# Nanobody design against kinesin light chain

Target, kinesin light chain from Rotaria socialis (possibly a single domain): MGEYSKALEFQEKSLQIRQRILLTTHPDLAESYSSIGVIYNEMGEYSKALEFQEKSLEIRKKALPPTHPDLAESYNNIAVIYHNMKEYSKELTNYQRAVEIGKRSLPSNHPNIQQWENALESAKKNFK

Starting nanobody, numbered sequentially along the chain: QVQLVESGGGSVQPGGSLRLSCVVSGYTDGIYFTGWFRQVPGKGLEWVSGITTRSGSAYYADSVKGRFTISQDNAKNTVYLQMNSLKPEDTAMYYCAALDRNPETGKYKVYWGKGTQVTVSS

Structure prediction before any mutation:
Amino acid sequence: MGEYSKALEFQEKSLQIRQRILLTTHPDLAESYSSIGVIYNEMGEYSKALEFQEKSLEIRKKALPPTHPDLAESYNNIAVIYHNMKEYSKELTNYQRAVEIGKRSLPSNHPNIQQWENALESAKKNFK
Amino acid sequence: QVQLVESGGGSVQPGGSLRLSCVVSGYTDGIYFTGWFRQVPGKGLEWVSGITTRSGSAYYADSVKGRFTISQDNAKNTVYLQMNSLKPEDTAMYYCAALDRNPETGKYKVYWGKGTQVTVSS
């Protein structure tokens, strides 16, 4: 079995999963996809990690208001993956989104805001 | 400290069944997701199934849907994978992974077992 055939197989499986999400948008599904993404990131399988985090984000975008802190969490998780991939421009963009959303939805002294701001400042240094 | 121990692997003929167990022991902040992953030598890790601890919602990769069932017994800190209608393609080392998250900080920890071998052959 060639690399092209395996890549096509994974793309087809991802499409089937997305179609089920569209039929049954549920917070547990978004959390499950995010959990799978975190696990893949820990294993260094960043492409798969990103795929599952983006599935989780798409569910959350449809189900939640645009200032919901779970959206900020999704952007933070995606930024961490891009950092590990050395995609620093994309890392920066996603940390910026997490901070922007968090500041609209959480108190200014919330630990997550501080964490995301620190990550954003670190990403700015690495971008150059 | 925290240990995940898989058991229940073995050799079966095609069409057979096996039941894997994953027992979590030790201190955790709060396991909220447990998943099964598998690996064939020389290939990447493939997600097989997962279950959320609080709601018990179960999810499956398409390659195993309808044949495998994940379940949990929270009183025993155990997650099970019932594998029916096994095929040679299911031959792999099976790992459980548990995702622990501090609810106040959102910081993640992933715990892995050592794996249990499943072999499906004539």
């Amino acid at each position: 079995m060639g690399e092209y055939s395996k890549a096509l197989e994974f793309q087809e499986k991802s499409l089937q999963i997305r179609q089920r999400i569209l039929l049954t948008t549920h917070p547990d599904l978004a959390e499950s996809y995010s959990s799978i993404g975190v696990i893949y990131n820990e294993m260094g399988e960043y492409s798969k990690a990103l795929e599952f985090q983006e599935k989780s984000l798409e569910i959350r975008k449809k189900a939640l208001p645009p200032t919901h802190p779970d959206l900020a969490e999704s952007y933070n998780n995606i930024a961490v993956i891009y950092h590990n991939m050395k995609e620093y421009s994309k890392e920066l963009t996603n940390y910026q989104r997490a901070v922007e959303i968090g500041k609209r939805s959480l108190p200014s002294n919330h630990p997550n805001i501080q964490q995301w701001e620190n990550a954003l400042e670190s990403a700015k240094k690495n971008f150059k | 400290q925290v240990q995940l121990v898989e058991s229940g692997g073995g050799s079966v003929q095609p069409g057979g069944s096996l039941r894997l167990s994953c027992v979590v022991s030790g201190y955790t902040d709060g396991i909220y997701f447990t998943g099964w992953f598998r690996q064939v030598p020389g290939k990447g890790l493939e997600w097989v199934s997962g279950i959320t601890t609080r709601s018990g919602s179960a999810y499956y990769a398409d390659s195993v849907k309808g044949r495998f069932t994940i379940s949990q017994d929270n009183a025993k800190n155990t997650v099970y994978l019932q594998m029916n209608s096994l095929k040679p393609e299911d031959t792999a080392m099976y790992y459980c992974a548990a995702l622990d998250r501090n609810p106040e900080t959102g910081k993640y920890k992933v715990y892995w077992g050592k794996g249990t071998q499943v072999t499906v052959s004539s």

All structures and binding effects described here were predicted by computation, and none was measured in a laboratory.

## The CDR loops along the target's helices

Trial 1 made the CDR3 substitution Y108K, which left the score about level with the starting design. The binder's Tyr108 had rested against the target's Val38 and hydrogen-bonded to its Glu73. Lysine formed a salt bridge with Glu73 but gave up Val38, so the charge pair may have roughly offset the lost packing. New contacts from the binder's Ser57 and Tyr59 to the target's Asp28 brought no net gain, and the starting design was retained.

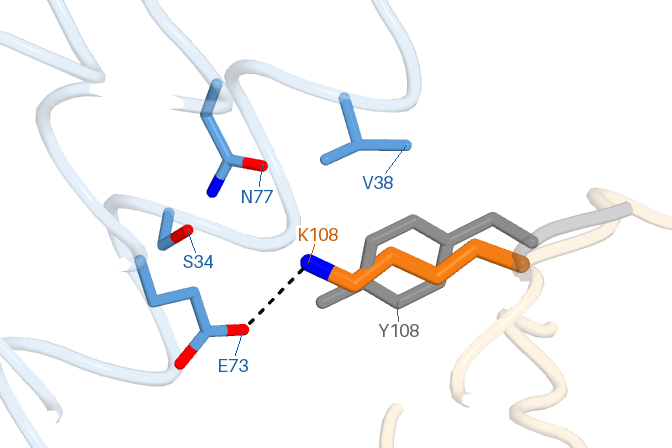
Y108K near the target's Val38 and Glu73, with the old side chain in gray, the new one in orange and target residues in blue. Dashes in these pictures mark polar contacts in a single prediction; the text follows the consensus of the predictions, so the two can differ.

Trial 2, Y32H in CDR1, also made no appreciable difference. Like the tyrosine, histidine lay against the target's Glu31, and it added a hydrogen bond to that residue. The backbone of the binder's Leu45 gained another, to the target's Tyr40. Such bonds may do little more than replace bonds to water. The substitution was not kept.

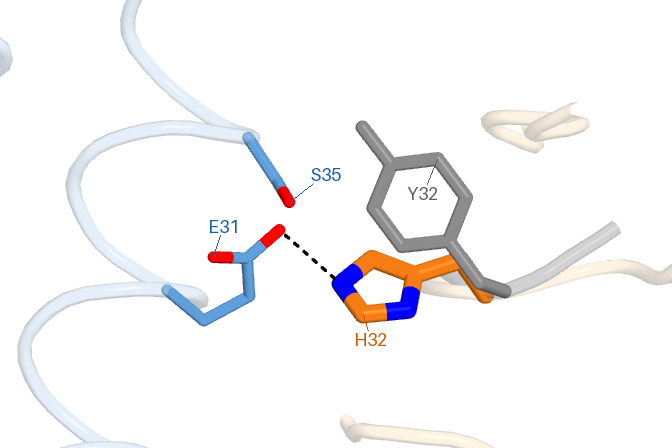
Y32H beside the target's Glu31 and Ser35.

In trial 3, the neighboring substitution F33Y proved superior by the score. Both rings covered the same helical patch of the target: Ser32, Ser35, Ile36 and Ile39. Tyrosine's hydroxyl may suit a surface that mixes serines with isoleucines, although no hydrogen bond from it was seen. The bond from the binder's Leu45 to the target's Tyr40 appeared again, but it had not helped in trial 2. F33Y became part of the best design so far.

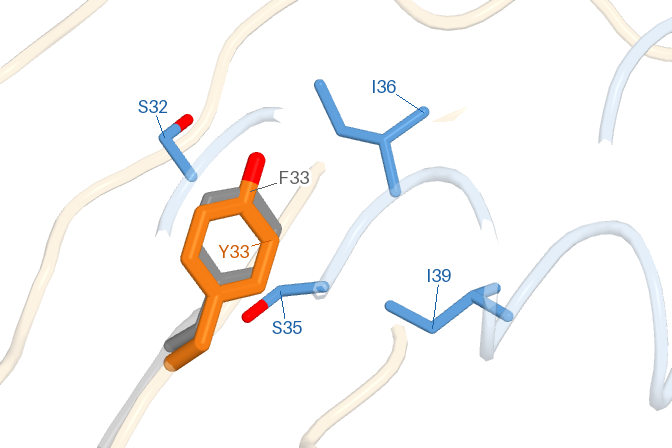
F33Y with the target's Ser32, Ser35, Ile36 and Ile39.

Trial 4 introduced Y59M in CDR2, and the score rated it inferior to the best design so far. The binder's Tyr59 had sat against the target's Leu29 and Ser32 and hydrogen-bonded to the Leu29 backbone. Methionine kept the packing and reached the target's Tyr33, but it had no hydroxyl for that bond, a likely part of the cost. Hydrogen bonds from the binder's Leu45 backbone and Tyr108, to the target's Glu45 and Glu73 respectively, were lost too. Tyr59 stayed.

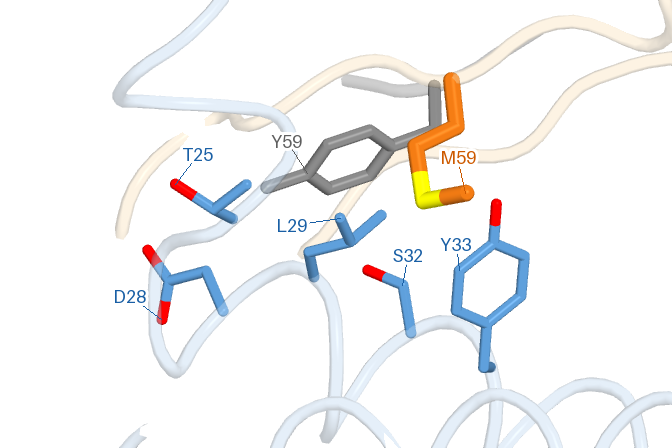
Y59M among the target's Asp28, Leu29, Ser32 and Tyr33.

## CDR1 and the middle of CDR3

Y33H, in trial 5, was far inferior by the score. Where the binder's tyrosine had spanned the target's Ser32, Ser35, Ile36 and Ile39, histidine met only Ser35. Its smaller, more polar ring was apparently a poor cover for the two isoleucines, and it was rejected.

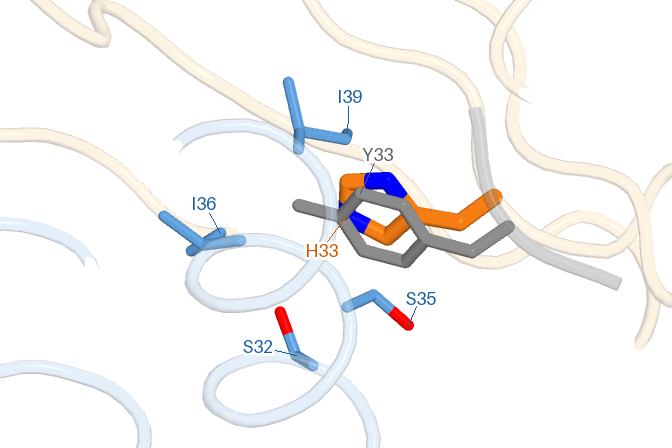
Y33H with the target's Ser32, Ser35, Ile36 and Ile39.

Trial 6 placed G106A in CDR3, with essentially no effect on the score. The binder's glycine had made no lasting contact with the target, and the added methyl group only grazed the target's Asn112 and Gln115. It probably buried too little surface to matter, and Gly106 remained.

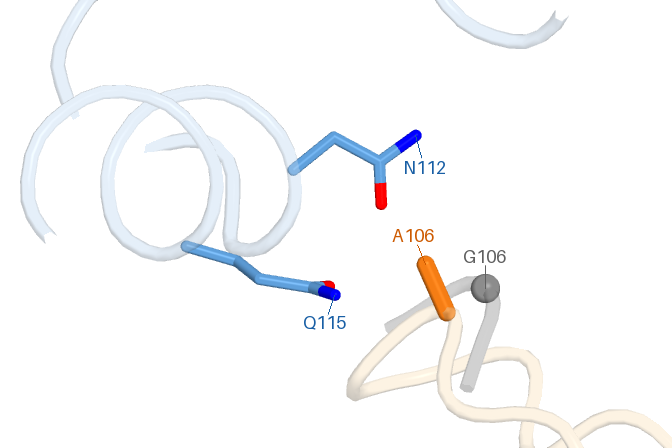
G106A near the target's Asn112 and Gln115.

For trial 7 the substitution was Y33R, and the result was greatly inferior to the best design so far. Arginine could not be placed reliably, so its contacts were unknown. A flexible, charged side chain is plausibly a poor replacement for a ring that had covered the target's Ile36 and Ile39, even with acidic residues nearby. It was discarded.

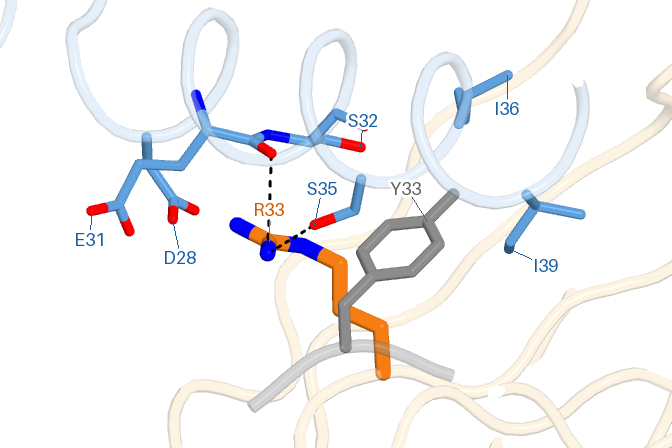
Y33R with the target's Asp28, Glu31, Ser32, Ser35, Ile36 and Ile39.

Trial 8 tested Y32I, which the score judged superior. The binder's tyrosine had leaned on the target's Glu31, whereas isoleucine only brushed Glu31 and Ser35, and the binder's Ala97 lost contact with the target's Ile39. The contacts did not explain the gain. A branched side chain might help shape CDR1 next to Tyr33, but that is conjecture. Y32I was carried forward with F33Y.

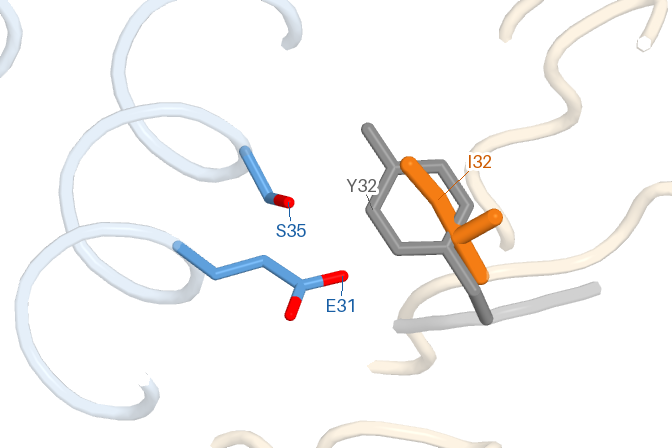
Y32I beside the target's Glu31 and Ser35.

With Y33G in trial 9, the design became markedly inferior by the score. The model gave no dependable placement for the glycine. Removing the side chain left nothing to take over the ring's contacts with the target's serines and isoleucines, and it may also have loosened CDR1. The tyrosine was retained.

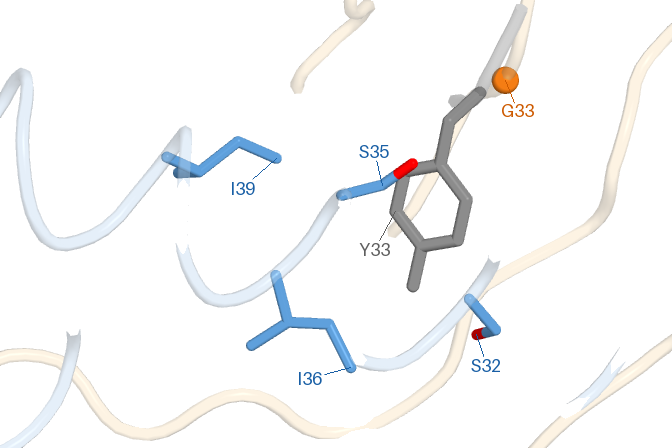
Y33G with the target's Ser32, Ser35, Ile36 and Ile39.

## The Glu73 side and the Ser35 patch

Trial 10 repeated Y108K, now alongside Tyr33 and Ile32, and it came out inferior by the score. In this background the binder's Tyr108 had hydrogen-bonded to both Glu73 and Asn77 of the target while contacting Val38. Lysine offered only the Glu73 salt bridge, and the binder's Leu99 also lost Val38. The exchange seemed to sacrifice more than it had in trial 1, and it was not adopted.

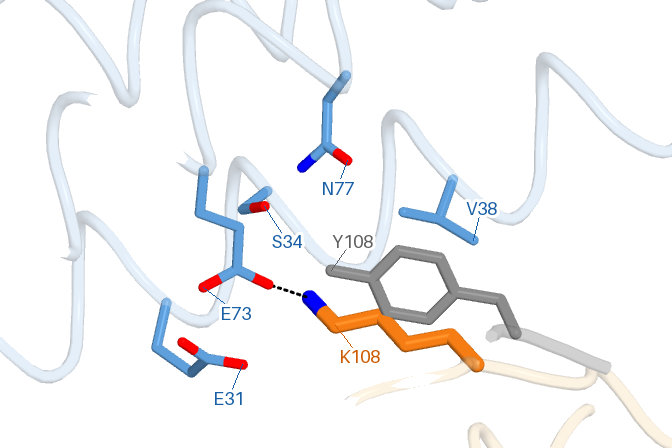
Y108K with the target's Val38, Glu73 and Asn77.

The score put Y33S, trial 11, far below the best design so far. Of the patch that the binder's tyrosine had covered, serine made only a faint contact with the target's Ser35. The hydrogen bond from the binder's Tyr108 to the target's Glu73 also disappeared. A hydroxyl without the ring evidently could not do the job, and the variant was dropped.

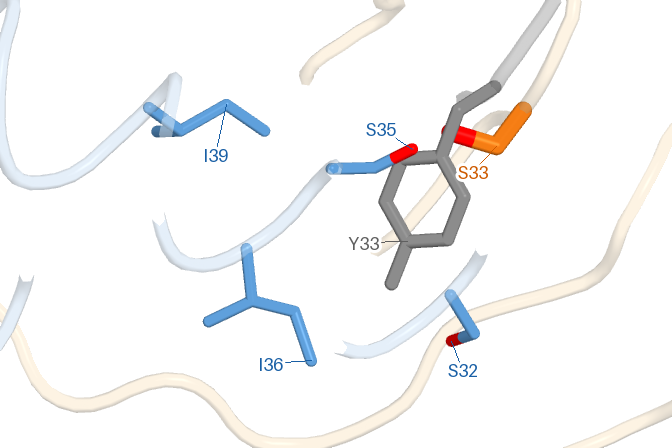
Y33S with the target's Ser32, Ser35, Ile36 and Ile39.

Trial 12, Y108G, was inferior by a wide margin. Glycine kept none of the binder tyrosine's contacts with the target's Val38, Glu73 and Asn77. Lysine had at least held Glu73 and had cost less or nothing, which suggested that this position needs a side chain long enough to reach that acid. Tyr108 stayed.

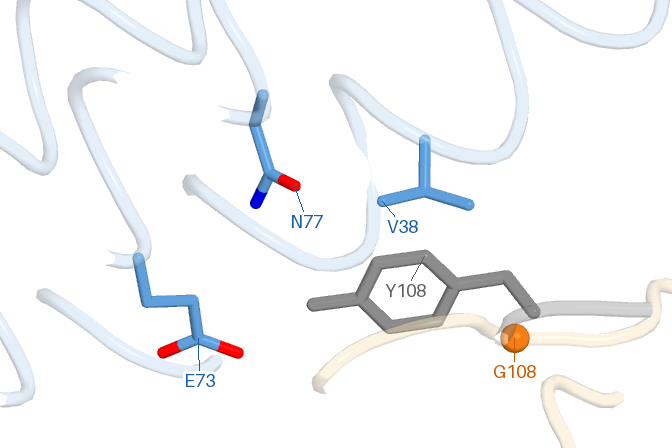
Y108G with the target's Val38, Glu73 and Asn77.

## The Gln115 edge and CDR1

G106N in trial 13 was neither superior nor inferior by the score. Unlike glycine, asparagine reached the target and hydrogen-bonded to its Asn112, while the binder's Leu45 lost contact with the target's Met43. Taken with the alanine result, this suggested a tolerant position where a small extra contact earns little. It was not carried forward.

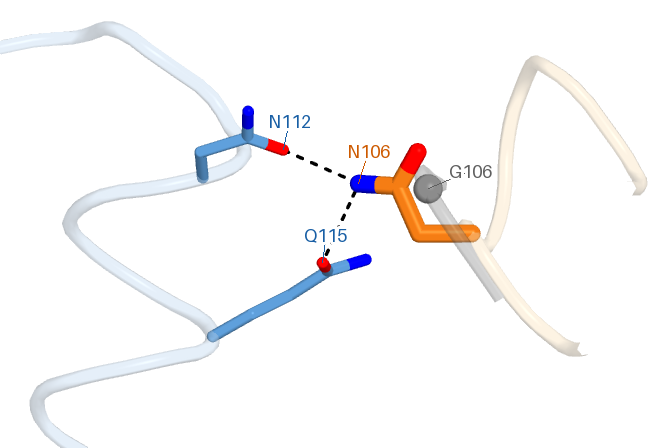
G106N near the target's Asn112 and Gln115.

Trial 14 changed the adjacent CDR3 residue with T105D, and the score hardly moved. The backbone of the binder's Thr105 had hydrogen-bonded to the target's Gln115, which the aspartate only skimmed. That bond was presumably worth little, and the threonine was left in place.

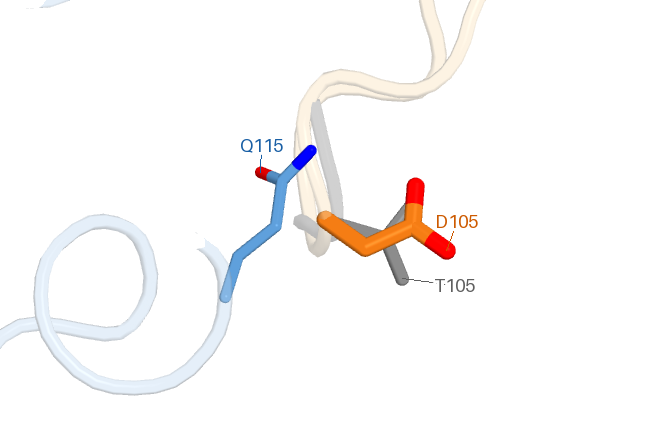
T105D near the target's Gln115.

In trial 15, Y33Q gave a much inferior design by the score. The glutamine's position in the complex remained uncertain, so no new contacts could be assigned. Its flexible chain and polar amide probably could not reproduce the broad ring face that the binder's tyrosine had laid over the target's isoleucines. It was set aside.

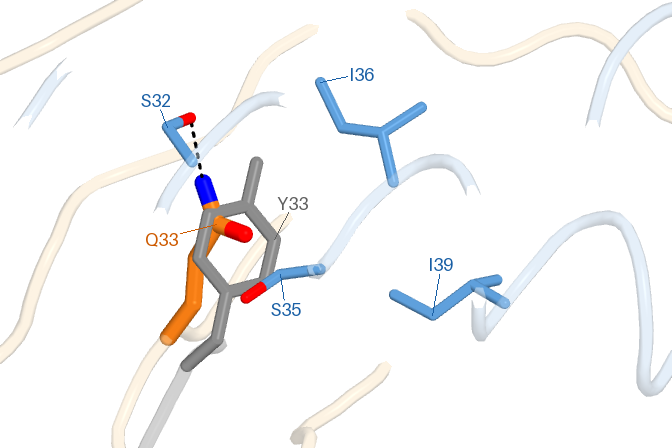
Y33Q with the target's Ser32, Ser35, Ile36 and Ile39.

## CDR2 and the neighboring loops

Trial 16 made T52L in CDR2, a superior design by the score. The binder's threonine had made only glancing contact with the target's Asp28 and Ser32, whereas leucine settled against Asp28 and Glu31. Acidic side chains have nonpolar carbons behind their charged tips, and the longer leucine may have filled space against these. T52L joined the best design so far.

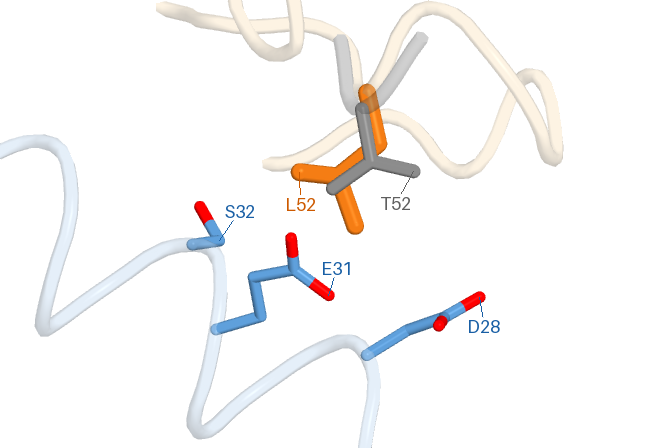
T52L among the target's Asp28, Glu31 and Ser32.

Y108K returned in trial 17 and was about equal to the best design so far. Here the binder's Tyr108 had contacted the target's Val38 and Glu73 without the Asn77 bond, so lysine's salt bridge to Glu73 may again have been a fair trade. The binder's Arg101 lost its own bridge to Glu73, perhaps through competition, and its Tyr33 lost the target's Ile36. In return, the binder's Ala97 regained the target's Ile39, and its Leu45 backbone bonded to the target's Glu45. Tyr108 was kept.

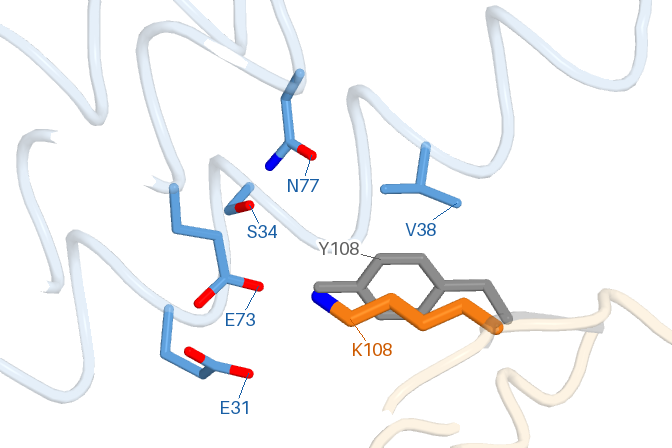
Y108K with the target's Val38, Glu73 and Asn77.

Trial 18, Y33P in CDR1, was far inferior by the score and was not kept. No trustworthy placement emerged for the proline. Its small ring is unlikely to reach across the target patch as tyrosine had, and its constrained backbone may have distorted the loop.

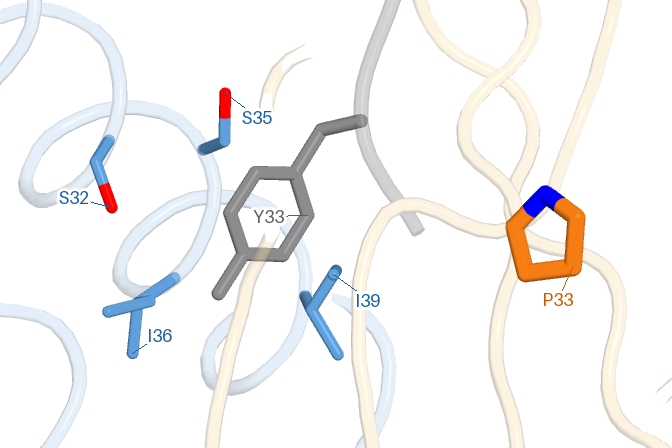
Y33P laid onto the earlier design's pose, with the target's Ser32, Ser35, Ile36 and Ile39.

## The whole interface

The best design overall came from trial 16 and carried Y32I, F33Y and T52L. It was far superior to the start by the score, and its interface was predicted with confidence.

Final sequence: QVQLVESGGGSVQPGGSLRLSCVVSGYTDGIIYTGWFRQVPGKGLEWVSGILTRSGSAYYADSVKGRFTISQDNAKNTVYLQMNSLKPEDTAMYYCAALDRNPETGKYKVYWGKGTQVTVSS

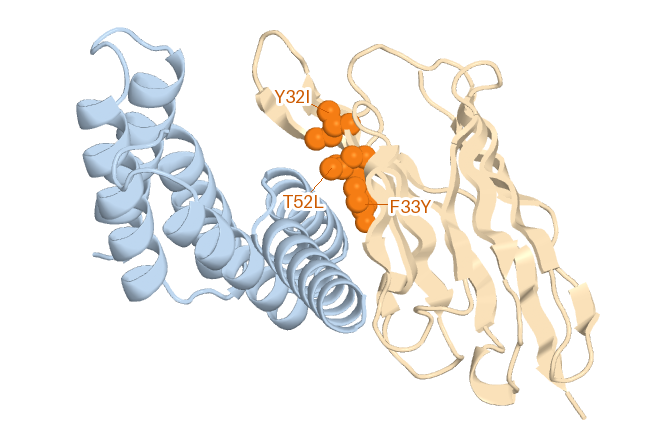
The final complex, with the target in pale blue, the binder in pale orange and the side chains that differ from the start as orange spheres.

## What this target wants from a binder

The predictions favored, above all, a large aromatic side chain at binder position 33, covering the target's Ser32, Ser35, Ile36 and Ile39. Tyrosine was superior to phenylalanine, while histidine, arginine, glutamine, serine, glycine and proline were all strongly disfavored. The binder's Phe37, Leu45, Trp47, Leu99, Val110 and Trp112 extended this largely hydrophobic contact across the target's Val38, Ile39, Tyr40, Met43 and Phe52, although those binder positions were not varied.

Around the target's Asp28, the models favored leucine at binder position 52 and tyrosine over methionine at 59, with the untested Ser55 and Ser57 supplying hydrogen bonds. Isoleucine was preferred at binder position 32 despite making little contact.

At the target's Glu73, already paired with the binder's Arg101, the predictions favored keeping Tyr108, which joined a hydrogen bond to packing against the target's Val38. Lysine at best matched it, and glycine was costly. The substitutions at binder positions 105 and 106 changed little. Overall, predicted binding favored preserving the rings at 33, 59 and 108 over trading them for smaller, more flexible or charged side chains.